# A nanobody against the helical face of a Methylophilus diphosphokinase

The binder covers two helices and their neighbouring loops on 2-amino-4-hydroxy-6-hydroxymethyldihydropteridine diphosphokinase from Methylophilus, an enzyme of folate biosynthesis. This surface mixes small hydrophobic patches with polar side chains.

Target sequence: MALALVALGSNLQQPKQQVSKAIQVLAETPGLHLLKASSLYATAPVGYDSQPDFINAVIQVSTEIPAQQLMQLLLSVEQTFGRERPFPNAPRILDLDLLDYAGLQMATALLTLPHPRMHERGFVILPLAEIVPDFVLPQGQTVVEWATEFPHDDVRKLDAQKLDH

Starting nanobody (VHH, 115 residues): QVQLQESGGGLVQAGGSLRLSCAASGSPIEDSENTWYRQAPGKQREWVATMTIQGDILYASSVEGRFTLSRDNAKNTVYLQMNSLKPEDTAVYYCNLLAGPNFYWGQGTQVTVSS

Co-folded model of the target and the binder:
């Protein structure tokens, strides 16, 4: 059994509901065992953008599915959530990223582990610090240590009651 | 409304073969992730095989090399070809479909492998 960290995001079509439902889908996916799920976090769009807030979360799972096959499974779940867009650059309803898989280092066309930019993203770092504070980021700091250096002004934690409803 | 109907189960001797079918209505199978599970008496439900929406096929290690998953989009049906069956493959086999954010289940079909 391997431990993996998965990031979820949405900013389309009721993004709180999309992210919450995706966590439920992944928790009910055989071969995956949900260990921890973060709260939802909101990030305001930049400037005058009329786009809704980005909603993000991170989960920890245990799995027997190898890293490459897990990424294929995550892409499949993304596509079921709203592959209504024939346009290749159309916005996706749900984004799923594999952040870490049992500490493996790899780089393929499909997958780079650990995720190369997770330490640059407050909407990843804050949920990670919530559920796995001792996780060591690629640059060598724990996520909780790194989170103290982040400006928190654009990312806010949402109420757990809203997550359930 | 999505509905799934499994068929093809039955009694077979060890070393034999069966082909399970899962006919879907209410959603095209090519727009879905299709999974087979099985449950033996007194055991938890076990993942068997998944066809992703992209057409990639993932097998549990216990069945890899013996079972083959395929689909026929024109009939909106997924098939599980089970070869070299063992008594430990005895279970109720369930078809599952993830369409959008929702799982749909069939009622299951019994597979019994006698020694």

Numbering runs sequentially along each chain, with no antibody scheme, and mutations are always in the binder. All structures and binding changes come from a computed assessment of each variant's interface, not from measurement. Each step builds on the best design so far and is compared with it.

## The CDR loops along the target's helices

In the Ile53Phe/Gln54Arg variant, predicted recognition of the target is far poorer than in the starting design. In CDR2, Ile53 lies against target Ser76, Gln79 and Thr80, with a backbone hydrogen bond to Ser76, while Gln54 meets target Leu75, Ser76 and Gln79. The variant cannot be placed reliably, so crowding by the larger side chains is only a guess.

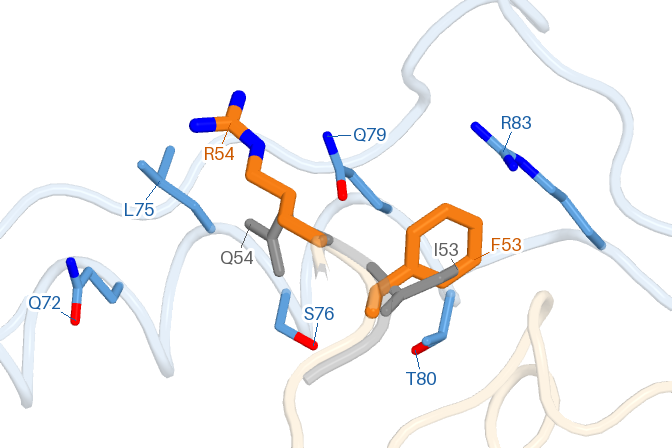
Ile53Phe/Gln54Arg near target Leu75, Ser76, Gln79 and Thr80, with old side chains gray, new ones orange and target residues blue. The close-ups each come from a single predicted structure, whose polar contacts are dashed; only those that persist from model to model count as bonds in the text.

Against the target, Ser32Leu/Gly100Asn makes for a much worse predicted binder. Ser32 in CDR1 only grazes target Thr80, and Gly100 in CDR3 hydrogen-bonds to that residue through its backbone. Both mutations add bulk near one spot, but without a dependable model neither can be singled out.

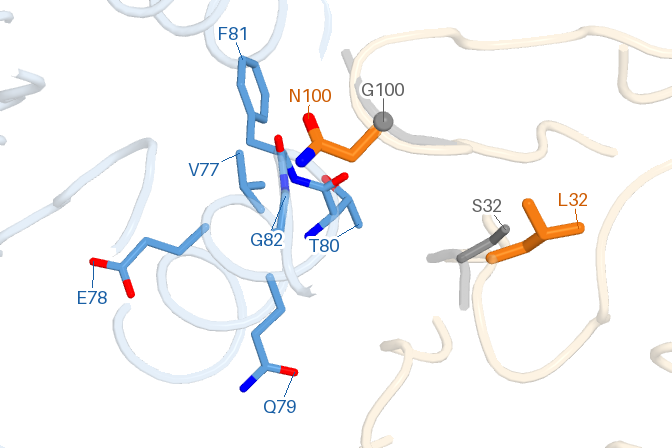
Ser32Leu/Gly100Asn laid onto the earlier design's pose, near target Gln79, Thr80 and Phe81.

Adding Ile53Met/Asp56Asn/Phe103Gly should make binding much weaker. It alters Ile53 on the helix, removes the charge from Asp56 beside target Gln72, and deletes the CDR3 ring that covers target Val25 and Glu28. No convincing complex emerges. Losing that ring plausibly costs buried surface, though the effects are not separable.

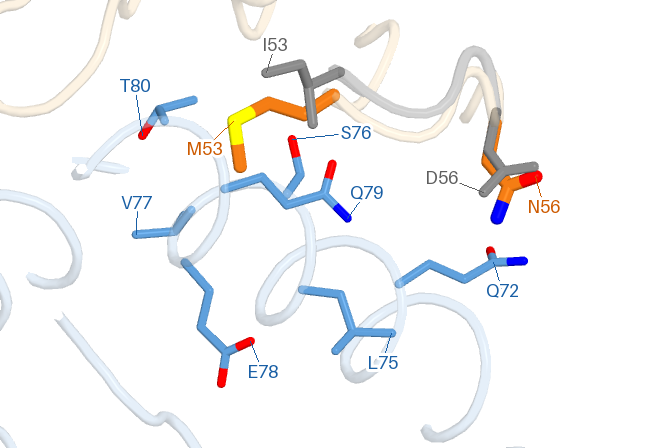
Ile53Met and Asp56Asn laid onto the earlier design's pose, near target Gln72, Ser76, Gln79 and Thr80.

With Glu33Ile/Gly100Asn, modelled recognition is poorer. In CDR1, position 33 trades a hydrogen bond to target Ser76 for contact with target Leu73, Ser76, Val77 and Thr80. Asn100 hydrogen-bonds to the target's Thr80 backbone and touches Phe81. However, binder Ile53 stops nestling against target Ser76, Gln79 and Thr80, which may outweigh the gains.

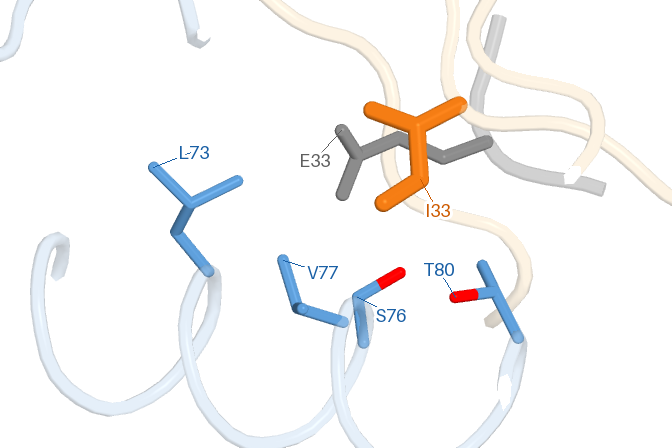
Glu33Ile with target Leu73, Ser76, Val77 and Thr80.

Gln54Ile/Asp56Leu makes for a far worse binder in the prediction, with no trustworthy placement. The original polar pair faces target Gln72, Leu75, Ser76 and Gln79. Hydrocarbon side chains cannot hydrogen-bond with this largely polar stretch, which could explain the drop.

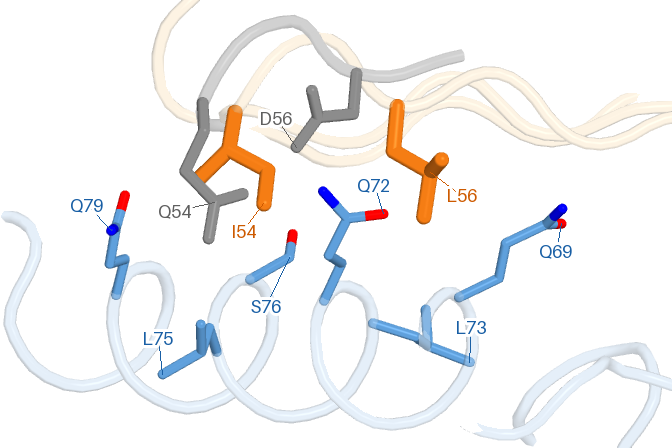
Gln54Ile/Asp56Leu near target Gln72, Leu75, Ser76 and Gln79.

Adding Leu58Ile/Pro101Ala is expected to tighten binding, and both mutations carry forward. Position 58 in CDR2 stays against target Gln69. In CDR3, Ala101 keeps proline's contacts with target Lys21 and Phe81 and adds a backbone-to-backbone hydrogen bond with Thr80, plausibly because alanine has the amide hydrogen that proline lacks. Binder Asn102 also gains a hydrogen bond to target Lys21, while Gly100 loses its own and Ile53 eases off target Ser76. Ile58 may share the credit.

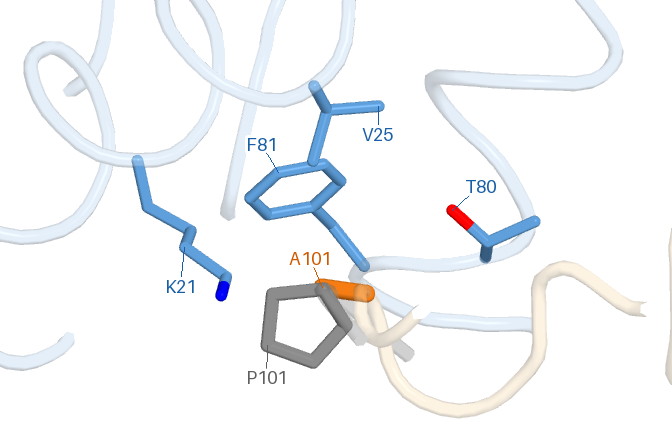
Pro101Ala with target Lys21, Val25, Thr80 and Phe81.

In the Gly100Asp/Phe103Ile variant, predicted recognition is about equal to that of the best design so far, and neither mutation is kept. Asp100, like the glycine at this stage, merely brushes target Thr80. Ile103 covers target Val25 and Glu28 as phenylalanine does, suggesting that this contact does not require an aromatic ring.

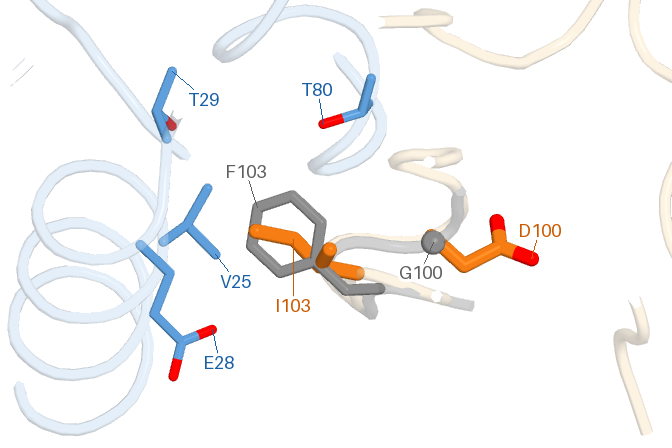
Gly100Asp/Phe103Ile near target Val25, Glu28, Thr29 and Thr80.

## CDR1 and CDR2 at the edges of the site

Against the target, Asp31Tyr/Thr50Glu makes for a much worse modelled binder, and the nanobody sits differently. Before the change, Asp31 in CDR1 forms a salt bridge with target Arg83, and Thr50 in CDR2 skims target Pro30 and Leu73. Afterwards, Tyr31 lies on target Ile65 and Leu73, while Glu50 pairs with target Arg83 and Arg85. Relocating the negative charge may encourage this less favorable arrangement.

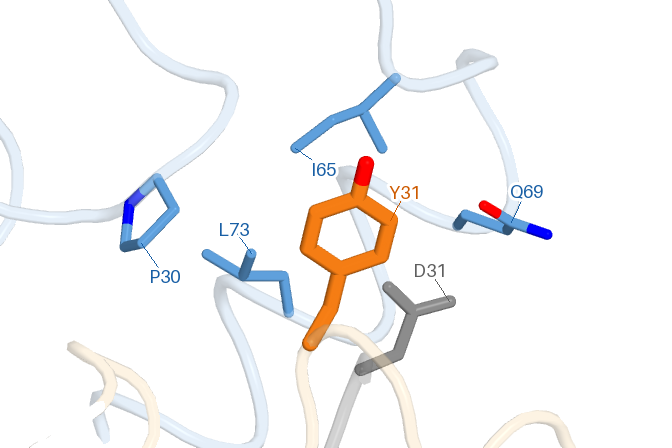
Asp31Tyr near target Pro30, Ile65, Gln69 and Leu73, with the old binder laid onto the new pose.

Adding Thr52Lys/Gln54Met/Ile58Asn should weaken binding sharply, and the model finds no clear way to seat the variant. Thr52 rests on target Ser76, Gln54 now hydrogen-bonds to target Gln79, and Ile58 meets target Gln69. Lysine may be too long for its spot, and methionine cannot replace glutamine's hydrogen bond.

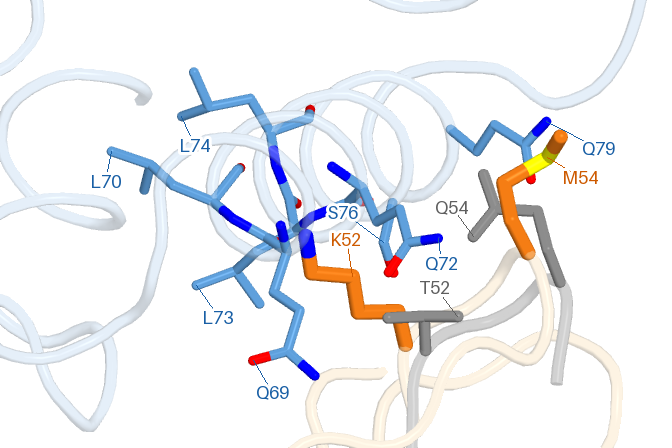
Thr52Lys and Gln54Met laid onto the earlier design's pose, near target Gln72, Leu73, Ser76 and Gln79.

## CDR3 and the surface around target Val25 and Pro30

In the Gln54Asp/Phe103His variant, predicted recognition improves, making this the best design so far. His103 retains the ring contacts with target Val25 and Glu28, reaches Thr29, and hydrogen-bonds to both Thr29 and the Val25 backbone. Binder Asn96, Leu98 and Trp105 gain contacts with target Pro30, Val77 and Glu28, respectively. Asp54 gives up glutamine's hydrogen bond and scarcely reaches target Gln79. The polar ring therefore looks the likelier contributor, although it is not tested alone.

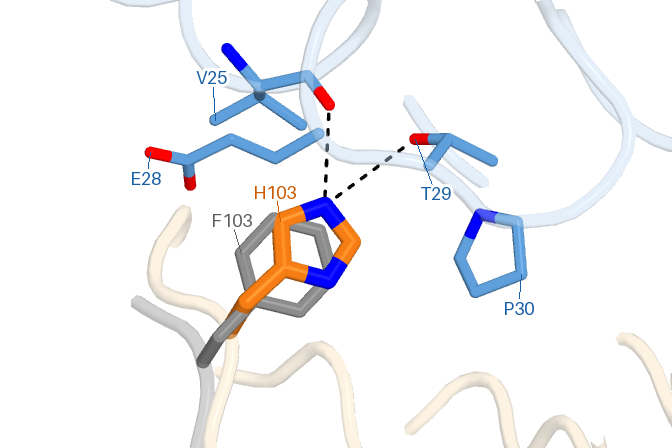
Phe103His with target Val25, Glu28, Thr29 and Pro30.

Ile58Thr/Leu98Thr/Ala101Arg makes for a far worse predicted binder, with no credible complex. Ile58 touches target Gln69, Leu98 spans target Val25, Val77 and Thr80, and Ala101 sits by target Thr80 and Phe81. Threonine at 98 would probably fill the hydrophobic patch less well, while arginine at 101 brings bulk and positive charge near target Lys21.

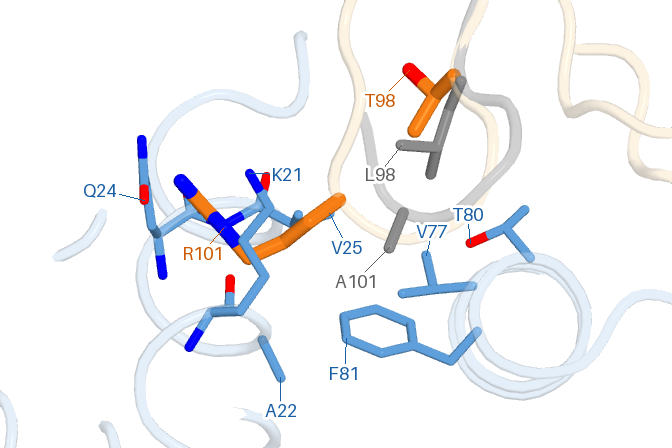
Leu98Thr and Ala101Arg laid onto the earlier design's pose, near target Lys21, Val25, Val77, Thr80 and Phe81.

Adding Thr35Val/Ala101Ile is expected to make binding much weaker. Thr35 in CDR1 touches target Pro30, and valine keeps its shape but drops the hydroxyl. Isoleucine at 101 might crowd target Phe81 or disturb the backbone bond to Thr80. The modelled placement is too uncertain to tell.

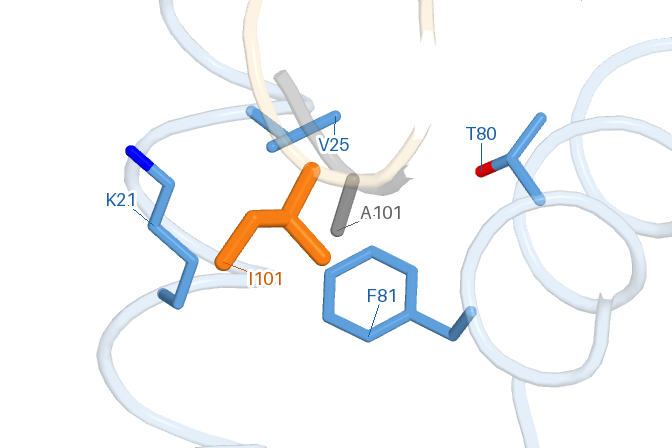
Ala101Ile near target Lys21, Val25, Thr80 and Phe81.

With Thr50Ser/His103Phe, computed recognition is far poorer. Ser50 loses threonine's faint contact with target Leu73. Phe103 still covers target Val25, Glu28 and Thr29 but cannot make histidine's hydrogen bonds, and the contacts recently gained by binder Asn96, Leu98 and Trp105 disappear. That supports a role for histidine, though Ser50 may contribute to the fall.

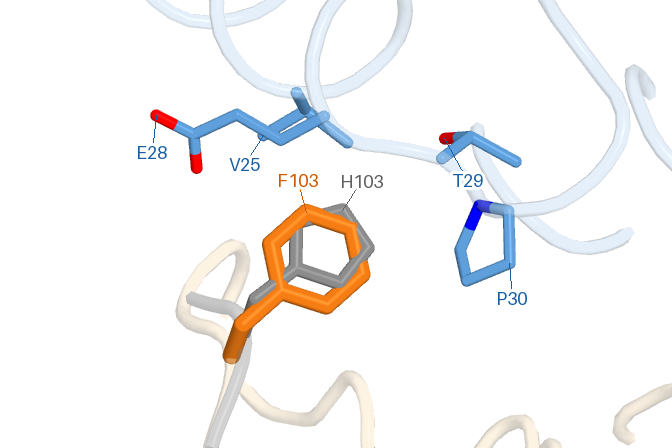
His103Phe with target Val25, Glu28, Thr29 and Pro30.

Against the target, Asn96Lys/His103Tyr makes for a much worse predicted binder that has no reliable binding position. Asn96 in CDR3 lies against target Pro30, where lysine adds length and charge. Tyrosine can hydrogen-bond, but its hydroxyl sits farther out than histidine's nitrogens and may miss target Val25 and Thr29.

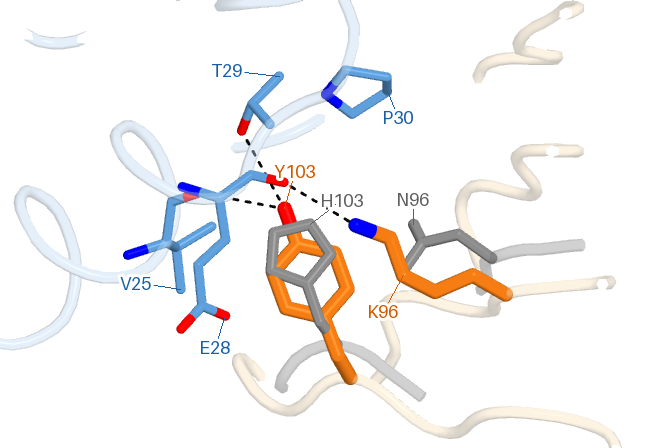
Asn96Lys/His103Tyr near target Val25, Glu28, Thr29 and Pro30.

## The helix face from target Gln69 to Phe81

Adding Ile53Tyr/Leu98Phe should weaken binding greatly. Ile53 meets target Ser76, Gln79 and Thr80, and Leu98 fits between target Val25, Val77 and Thr80. Rigid rings may suit these spots less well than branched chains, but there is no dependable structure to confirm it.

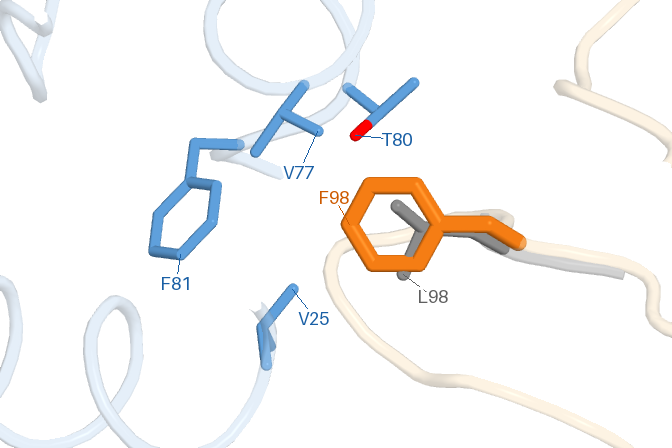
Leu98Phe near target Val25, Val77, Thr80 and Phe81.

In the Glu33Ile/Asn34Ala/Gly100Glu variant, predicted recognition is improved, and all three mutations carry forward. Ile33 again exchanges the hydrogen bond to target Ser76 for a broad contact with target Leu73, Ser76, Val77 and Thr80. Position 34 has no consistent target contact before or after, and Glu100, like glycine, only skirts target Thr80. Binder Ile58 now reaches target Ile65, and the backbone of framework Ser61 hydrogen-bonds to target Glu64. Isoleucine suits its partly hydrophobic patch, but it fared worse alongside Gly100Asn on the starting design, so any benefit seems to depend on context.

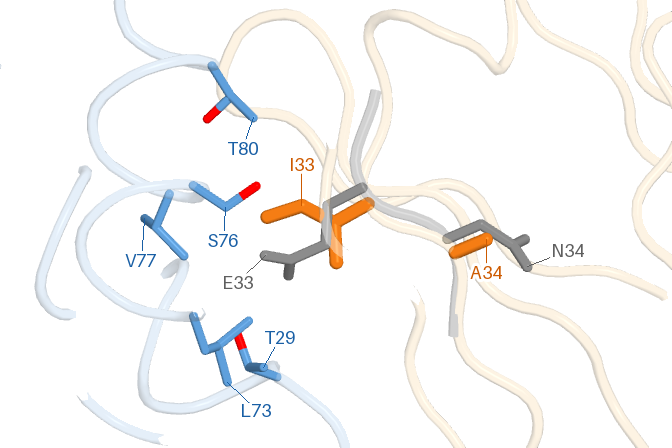
Glu33Ile and Asn34Ala near target Leu73, Ser76, Val77 and Thr80.

Ile57Val/Leu98Tyr makes for a far worse binder in the model. Val57 in CDR2 loses a marginal contact with target Gln69. Tyr98 still touches target Val25 and Thr80 and adds a hydrogen bond to Thr80, but it misses Val77. Binder Ile53, Asp56 and Ile58 also lose contacts with target Gln79, Gln72 and Ile65, respectively, as though the larger ring nudges CDR2 away.

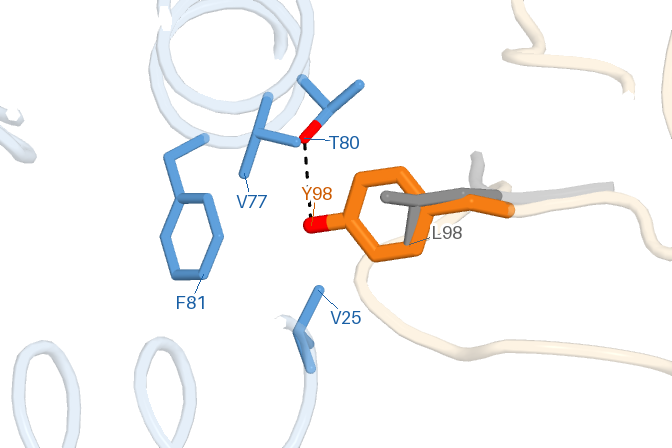
Leu98Tyr with target Val25, Val77, Thr80 and Phe81.

Adding Pro28Leu/Asp56Thr should leave binding about the same, so neither mutation is kept. Binder position 28 in CDR1 stays clear of the target. Thr56 keeps aspartate's contact with target Gln72 and adds a hydrogen bond to it. Small shifts elsewhere, including binder Ile33 leaving target Thr80, may offset that gain.

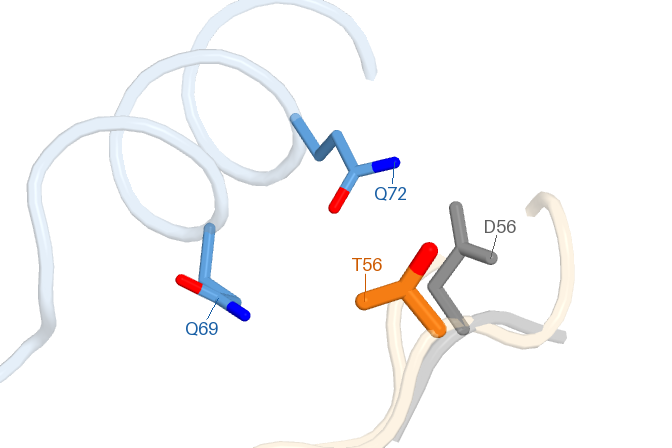
Asp56Thr with target Gln69 and Gln72.

## The interface as a whole

The best design overall carries Glu33Ile/Asn34Ala/Gln54Asp/Leu58Ile/Gly100Glu/Pro101Ala/Phe103His. It is predicted to bind far better than the starting nanobody, with a confidently modelled interface.

Final sequence: QVQLQESGGGLVQAGGSLRLSCAASGSPIEDSIATWYRQAPGKQREWVATMTIDGDIIYASSVEGRFTLSRDNAKNTVYLQMNSLKPEDTAVYYCNLLAEANHYWGQGTQVTVSS

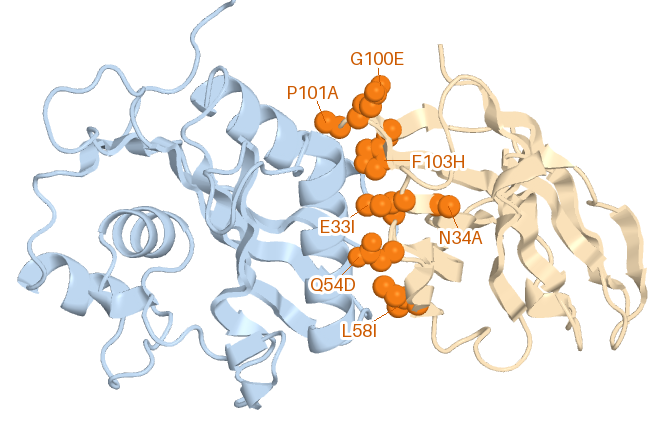
The whole final complex, with the target pale blue, the binder pale orange and side chains that differ from the start as orange spheres.

The predictions favor branched aliphatic side chains at the centre: Leu98 across target Val25, Val77 and Thr80, Ile33 (in the right company) over target Leu73, Ser76, Val77 and Thr80, and Ile53 and Ile58 farther along the same face. Binder Thr35, Tyr37, Trp47, Asn96 and Trp105 surround target Pro30, so the framework carries part of the interface too.

At the rim, they favor compact hydrogen-bonding groups: His103 for target Val25 and Thr29, Asn102 for target Lys21, and a small residue with a free backbone amide at 101 for target Thr80. Short polar side chains suit binder positions 54 and 56, while acidic ones are tolerated at 100.

The predictions argue against aromatic rings at binder positions 53 and 98, bulk at 101, lysine at 52 or 96, a hydrophobic pair at 54 and 56, and moving the negative charge from 31 to 50. Every mutation came with at least one other, so these preferences are inferences from combinations.